Designing a nanobody against a Bacilli heavy-metal transporter

The target is a heavy-metal transporter from Bacilli, possibly just one domain of it.

Target sequence: MMKYLQIVVIDGMNCSRCASKVRNALEAEPTVSVKIVDLARGTVTFDADSKLTLTFLNQLLKNTKYTVTRDISI

Starting nanobody (VHH): EVQLVESGGGLVKPGGSLRLSCAASGFTVSRHLMAWFRQAPGKEREFVSAIAPDGWTPYVDSVKGRFTISRDNAKNSLYLQMNSLRAEDTAVYYCAANIYDYSTGSPPMYWGQGTLVTVSS

Co-folded model of the target and the binder:
């Protein structure tokens, strides 16, 4: 199976509907599947067909208030 | 050579407990994202839990409070303590690792062969 699991820190997730908004923005990339959005910790766990860079992830989020600041799976 | 070998699966009654082990070789467990996935008969493989190098441990909601992921650096092993088991936890459980090789970029996840857990009365 050709999957790469990542956990990233995302700033800006301070609302009750942030989980669905972040999921939808990240899953605009068809290979991304979000597994967990942890609002209390500010993290998102997802997998994709390859490791995604912070630059690419932030391009997926560019029209939102959310910003990926760190990949804690490294 | 990277290897992940799961053990500890078996048949258990609802409400029971099992502890899964994953012996790793070819890399250092504490330096990598380690995870448990599971696959029930006829279903897609699903994420259960992970442990990041810094120690953060996300869990899917269906297992939160019942399962605990951990690692033992001296034994180079990953564990999943499963308590309060339910019939819906029946699946083959897979140990997985993201082993980043800087020279080759982002390799795919490495998987063990799985260990079967059956929860049945």
């Amino acid at each position: 199976m050709m999957k790469y699991l990542q956990i990233v820190v995302i700033d800006g997730m301070n609302c009750s509907r942030c989980a669905s908004k972040v999921r939808n923005a990240l899953e605009a990339e068809p290979t991304v599947s979000v597994k967990i959005v942890d609002l209390a910790r500010g993290t998102v766990t997802f997998d994709a067909d390859s490791k995604l860079t912070l630059t690419f992830l932030n391009q997926l989020l560019k029209n939102t208030k959310y910003t990926v600041t760190r990949d804690i799976s490294i | 050579e990277v290897q992940l070998v799961e053990s500890g699966g078996g048949l258990v009654k609802p409400g029971g407990s099992l502890r899964l082990s994953c012996a790793a070789s070819g890399f250092t467990v504490s330096r990598h994202l380690m995870a448990w996935f599971r696959q029930a008969p006829g279903k897609e493989r699903e994420f259960v839990s992970a442990i990041a190098p810094d120690g953060w441990t996300p869990y899917v909601d269906s297992v939160k409070g019942r399962f605990t992921i951990s690692r033992d650096n001296a034994k180079n092993s990953l564990y999943l303590q499963m308590n309060s088991l339910r019939a819906e936890d029946t699946a083959v459980y897979y140990c997985a690792a993201n082993i980043y090789d800087y020279s080759t970029g982002s390799p795919p996840m490495y998987w063990g062969q799985g260990t079967l857990v059956t929860v049945s009365s």

The target site combines strand residues, notably hydrophobic Tyr4, Leu5, Ile7 and Ile36, with loops bearing Met2, Arg41, Lys51 and Ile72 to Ile74. Numbering is sequential along each chain, not by antibody convention. All structures and outcomes here are computed predictions, with no measurements behind them. Every mutation is in the binder and is judged against the running best, initially the starting design.

Q: What do Asn98→Asp and Pro107→Asp do in CDR3?

A: The modelled interaction gets much weaker. Asn98 had hydrogen-bonded to the target's Leu5 backbone, and both positions touched Tyr4; the variant has no reliable placement. Negative charge may be costly on this hydrophobic patch.

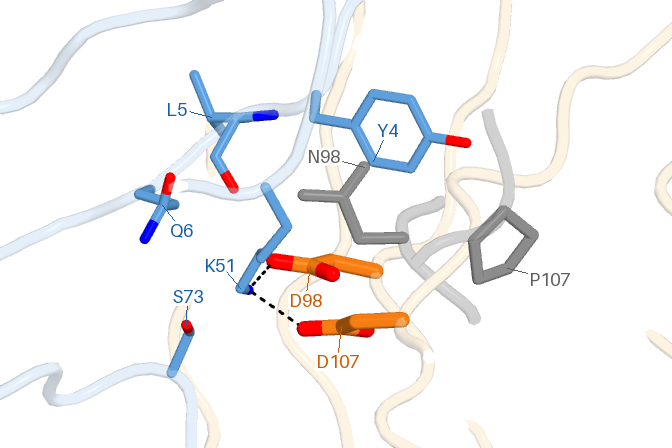
Asn98→Asp and Pro107→Asp (old side chains gray, new orange) with target Tyr4, Leu5 and Lys51 (blue). Throughout, dashed lines are the polar contacts of just the one model drawn; the text counts only contacts that most of the models share.

Q: How do Leu33→Phe in CDR1 and Tyr59→Leu in CDR2 fare?

A: They are predicted to weaken binding greatly. Leu33 rested against target Leu5, Ile7 and Ser73, while Tyr59 grazed Ile36. The binder's position becomes uncertain, perhaps because a ring crowds Leu33's space.

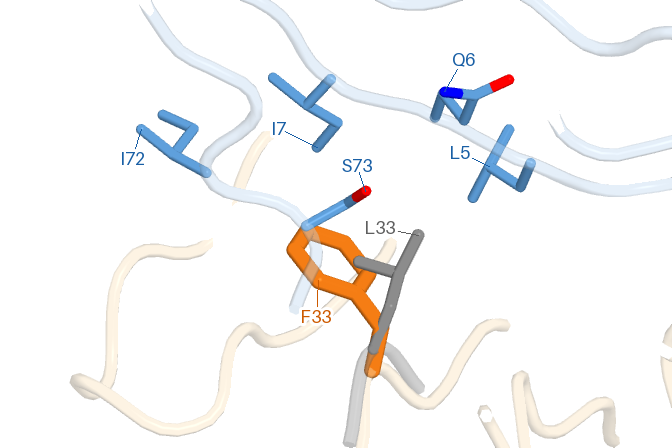
Leu33→Phe with target Leu5, Ile7 and Ser73.

Q: What about Pro58→Val in CDR2 with Asn98→Phe?

A: The modelled interaction gets much stronger, making this the running best. Val58 keeps target Ile7 and adds Ile36. Phe98 stays on Leu5, giving up the hydrogen bond and Tyr4. Among other shifts, the binder's Thr57 backbone gains a hydrogen bond to target Arg41. Better hydrophobic coverage is plausible, though neither mutation is isolated.

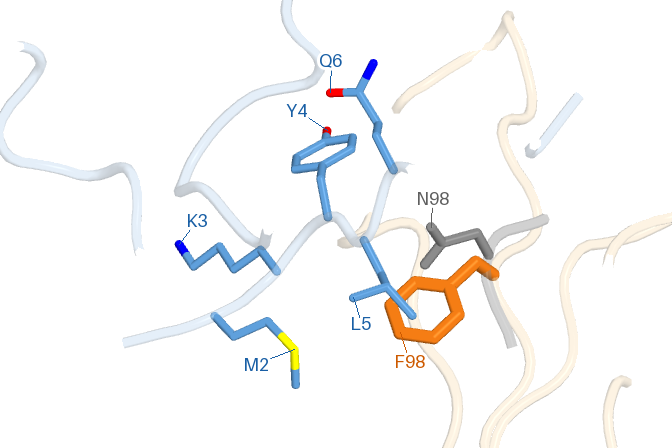
Asn98→Phe with target Tyr4 and Leu5.

Q: What follows from Ser106→Arg and Pro108→Met in CDR3?

A: They are predicted to strengthen binding, and both carry forward. Their own contacts do not explain it: position 106 still has no stable partner, and 108 loosens against target Tyr4. Elsewhere, binder Leu33 regains target Ile7, and Pro107 settles on Tyr4, while binder Tyr100 loses Tyr4 and a hydrogen bond to Leu5.

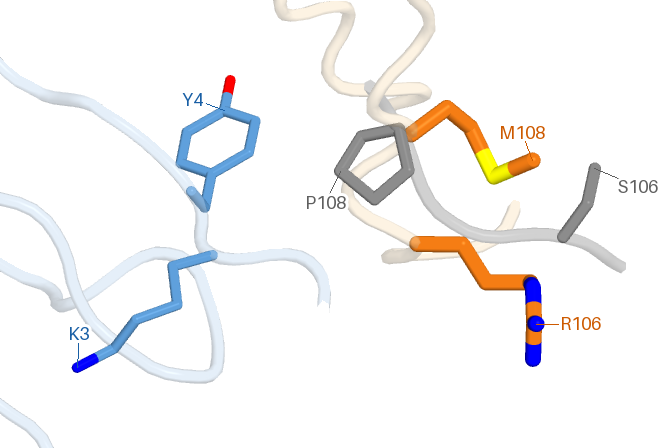
Ser106→Arg and Pro108→Met with target Lys3 and Tyr4.

Q: And Ala35→Tyr in CDR1 with Pro53→Ser in CDR2?

A: Predicted binding weakens sharply, leaving no dependable arrangement. Ala35 had brushed target Leu5, and Pro53 lay against Ser73 and Ile74. Tyrosine may be too bulky, or serine may pack poorly.

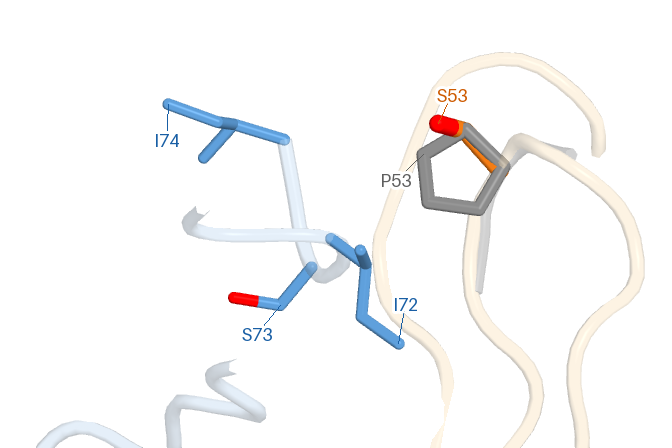
Pro53→Ser, overlaid on the earlier pose, with target Ile72, Ser73 and Ile74.

Q: What happens with Trp56→Phe in CDR2 and Tyr100→Pro in CDR3?

A: The modelled interaction gets weaker. Phe56 retains target Arg41, Thr43 and Ile72, but Pro100 loses Lys51, and binder Leu33 leaves Ile7. Removing the ring beside the lysine may contribute.

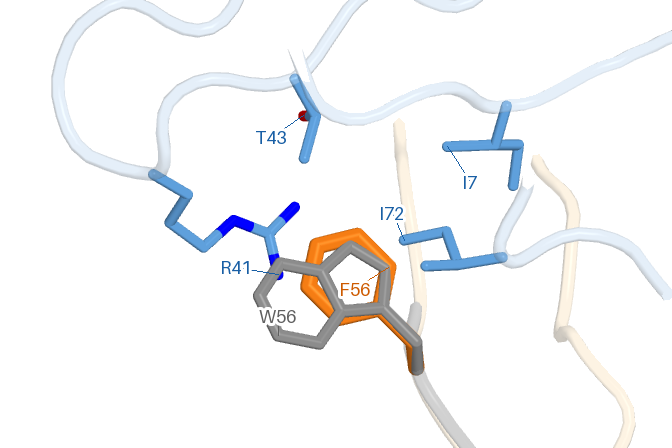
Trp56→Phe with target Arg41, Thr43 and Ile72.

Q: How does the trial of Ala52→Val in CDR2 and Met109→Trp in CDR3 go?

A: Binding is predicted to be far weaker. Ala52 had skimmed target Ile72 and Ser73, and Met109 met Met2 and Lys3. The variant cannot be placed reliably, possibly because of added bulk.

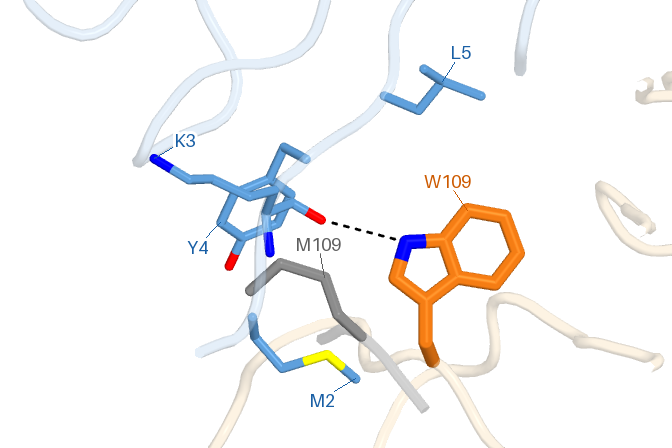
Met109→Trp with target Met2, Lys3 and Tyr4.

Q: What of Leu33→Tyr with Ile99→Trp in CDR3?

A: The modelled interaction gets much weaker and its geometry becomes unclear. Ile99 only grazed target Tyr4, whereas Leu33 fitted among Leu5, Ile7 and Ser73, where a ring may again be too large.

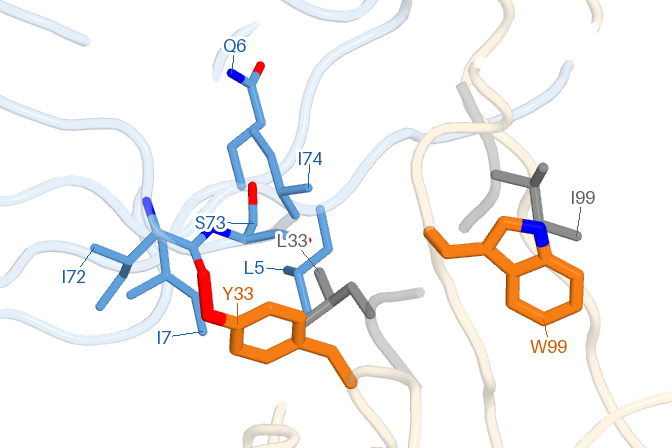
Leu33→Tyr and Ile99→Trp with target Leu5, Ile7 and Ser73.

Q: What do Val58→Leu and Tyr59→Trp do?

A: They are predicted to weaken binding greatly. Leu58 keeps target Ile7 but trades Ile36 for Thr45, and binder Val60 also loses Ile36. Trp59 merely brushes Ile36 and Arg41. Uncovering hydrophobic Ile36 may be the cost.

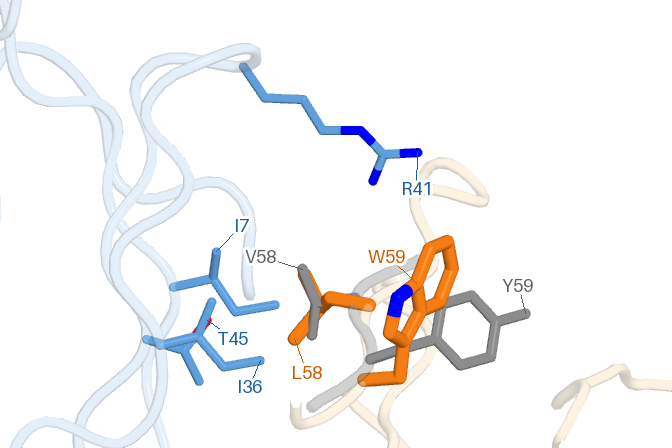
Val58→Leu and Tyr59→Trp with target Ile7, Ile36, Arg41 and Thr45.

Q: How about Tyr102→Phe and Met109→Val in CDR3?

A: The modelled interaction gets stronger, and both join the running best. Phe102 turns a glancing contact with target Ile74 into packing, Val109 keeps Met2 and swaps Lys3 for Tyr4, and binder Pro107 gains Lys51. Both new side chains seem suited to their largely nonpolar partners.

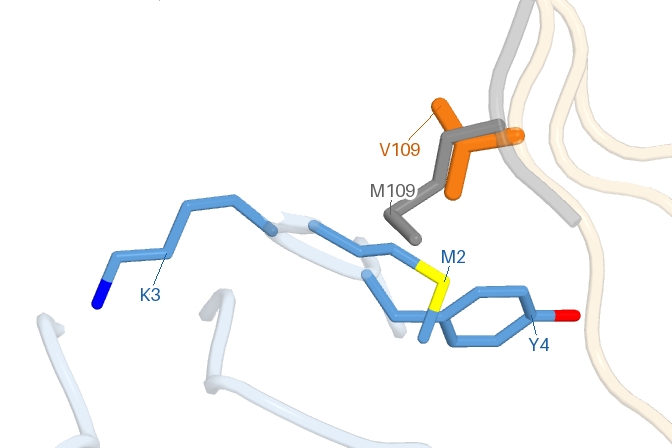
Met109→Val with target Met2, Lys3 and Tyr4.

Q: What comes of Tyr59→Phe and Pro107→Asp?

A: Predicted binding is far weaker, with no trustworthy placement. Tyr59 hardly reached target Ile36, but Pro107 nestled among Met2, Tyr4 and Lys51. Aspartate may be hard to bury there despite the nearby lysine.

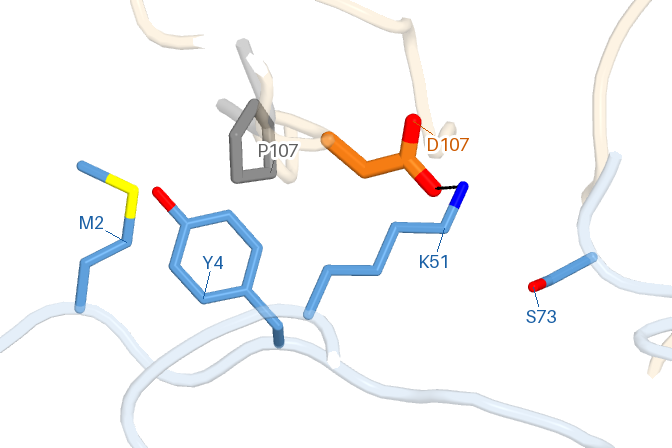
Pro107→Asp with target Met2, Tyr4 and Lys51.

Q: What if Trp56→Phe accompanies Phe98→Asn?

A: The modelled interaction weakens. Phe56 keeps the same partners. Asn98 restores the hydrogen bond to target Leu5 but no longer packs against it, and binder Tyr100 loses Lys51. The bond may not repay the lost packing.

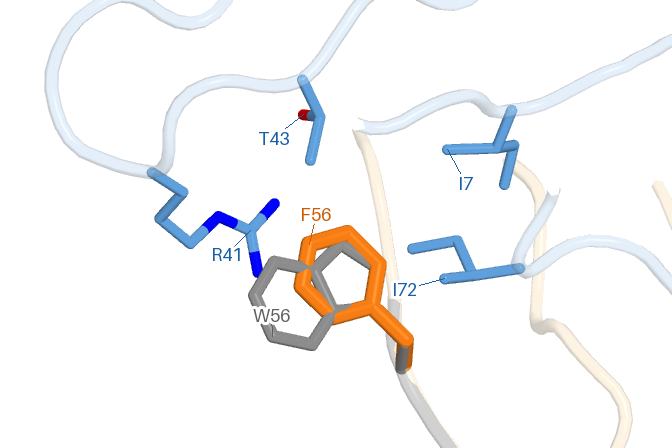
Trp56→Phe with target Ile7, Arg41, Thr43 and Ile72.

Q: How do Leu33→Val and Pro107→Asn fare?

A: They are predicted to weaken binding sharply, and no clear pose emerges. Valine may be too short to span target Leu5, Ile7 and Ser73, and asparagine too polar for proline's place beside Met2 and Tyr4.

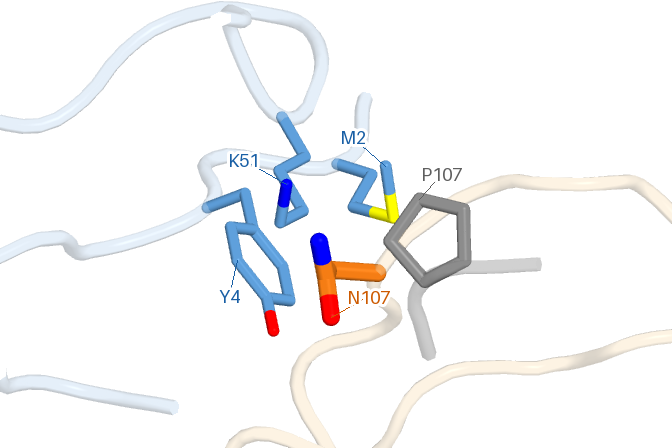
Pro107→Asn, overlaid on the earlier pose, with target Met2, Tyr4 and Lys51.

Q: And Ala35→Tyr with Ile99→Leu?

A: The modelled interaction gets much weaker, its arrangement uncertain. The original residues only brushed target Leu5 and Tyr4, respectively. Since the change at 99 is conservative, crowding by Tyr35 seems the likelier cause.

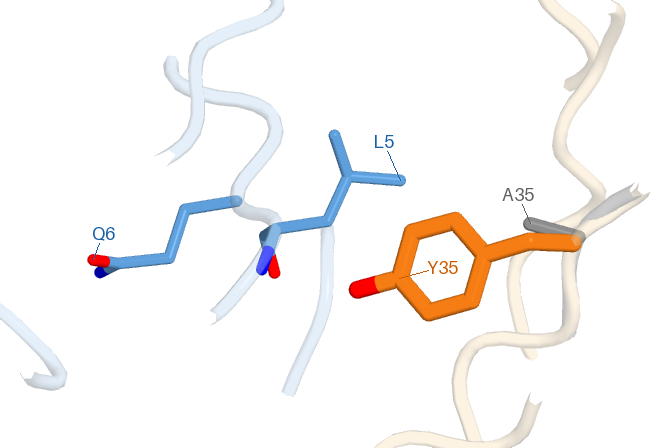
Ala35→Tyr, overlaid on the earlier pose, with target Leu5 and Gln6.

Q: What do Phe98→Gln and Pro107→Val bring?

A: Predicted binding weakens. Gln98 keeps target Tyr4 and Leu5 and adds a hydrogen bond to the Leu5 backbone, but Val107 loses Met2, and framework Phe47 of the binder loses Ile36. Lost hydrophobic contact may outweigh the bond.

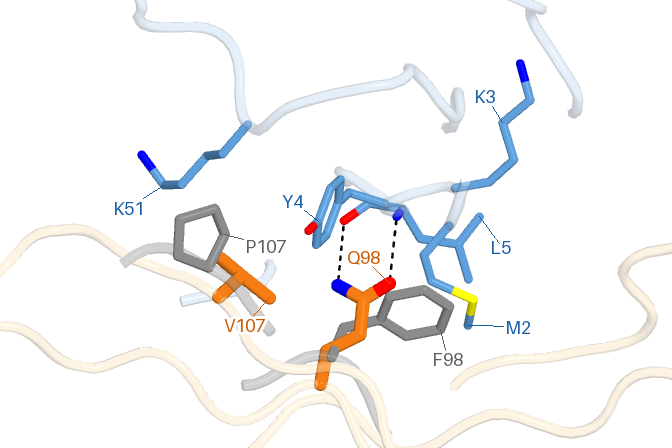
Phe98→Gln and Pro107→Val with target Met2, Tyr4, Leu5 and Lys51.

Q: What about Phe98→Asn with Tyr100→Asp?

A: The modelled interaction gets far weaker. Asn98 again exchanges packing against target Leu5 for a hydrogen bond, and Asp100 only grazes Tyr4 and Lys51. The drop exceeds that of the earlier Phe98→Asn trial, suggesting that an opposite charge cannot replace the ring beside Lys51.

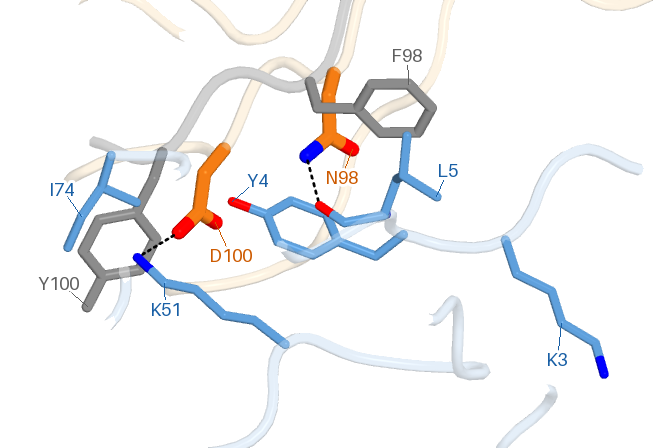
Phe98→Asn and Tyr100→Asp with target Tyr4, Leu5 and Lys51.

Q: What results from Tyr100→Phe and Pro107→Gly?

A: Predicted binding is essentially unchanged, and the running best stays. Phe100 keeps target Lys51 and adds Ile74, while Gly107 loses Met2 and scarcely reaches Tyr4 and Lys51. A gain may offset a loss.

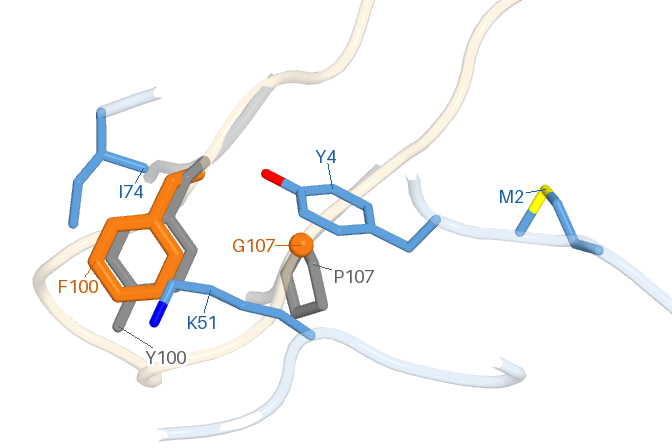
Tyr100→Phe and Pro107→Gly with target Met2, Tyr4, Lys51 and Ile74.

Q: How do Phe98→Thr and Pro107→Tyr perform?

A: They are predicted to weaken binding greatly. Thr98 loses target Leu5 and only skims Tyr4. Tyr107 gains a backbone hydrogen bond to Tyr4 but loses Met2. Other contacts with target Met2, Ile7 and Lys51 vanish too, suggesting a wider disturbance.

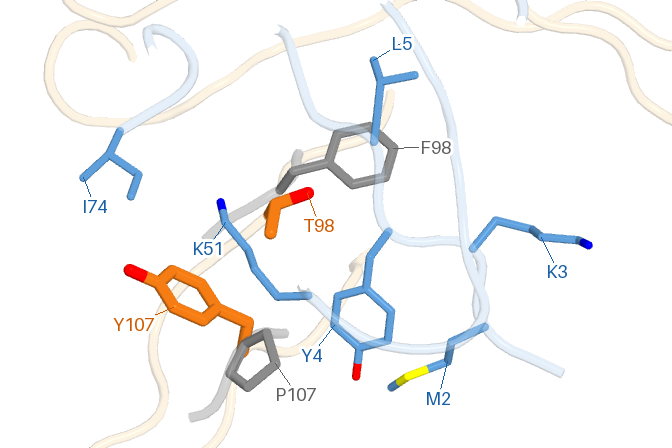
Phe98→Thr and Pro107→Tyr with target Met2, Tyr4, Leu5 and Lys51.

Q: Which design is best overall?

A: The one carrying Pro58→Val, Asn98→Phe, Tyr102→Phe, Ser106→Arg, Pro108→Met and Met109→Val. Its predicted binding is far stronger than the start's, and its interface is modelled with confidence.

Final sequence: EVQLVESGGGLVKPGGSLRLSCAASGFTVSRHLMAWFRQAPGKEREFVSAIAPDGWTVYVDSVKGRFTISRDNAKNSLYLQMNSLRAEDTAVYYCAAFIYDFSTGRPMVYWGQGTLVTVSS

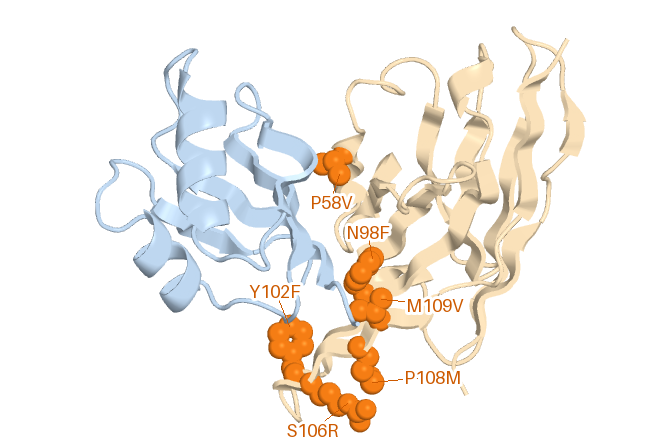
The final complex, target pale blue and binder pale orange, with side chains that differ from the start as orange spheres.

Q: What does this target want from a binder?

A: The predictions favor closely fitted hydrophobic side chains across the target's strands: Leu33 on Leu5 and Ile7, Phe47 on Leu5 and Ile36, Val58 on Ile7 and Ile36, and Phe98 on Tyr4 and Leu5. Toward the target's loops, they favor Trp56 against Arg41 and Ile72, an aromatic residue at 100 beside Lys51, Phe102 on Ile74, and compact Pro107 and Val109 against Met2 and Tyr4.

Because mutations came in pairs, individual preferences remain inferences. Still, the predictions argue against resizing Leu33, adding bulk at binder positions 35, 52, 58 or 109, putting polar residues at 98 even for a hydrogen bond, and placing aspartate at 100 or 107.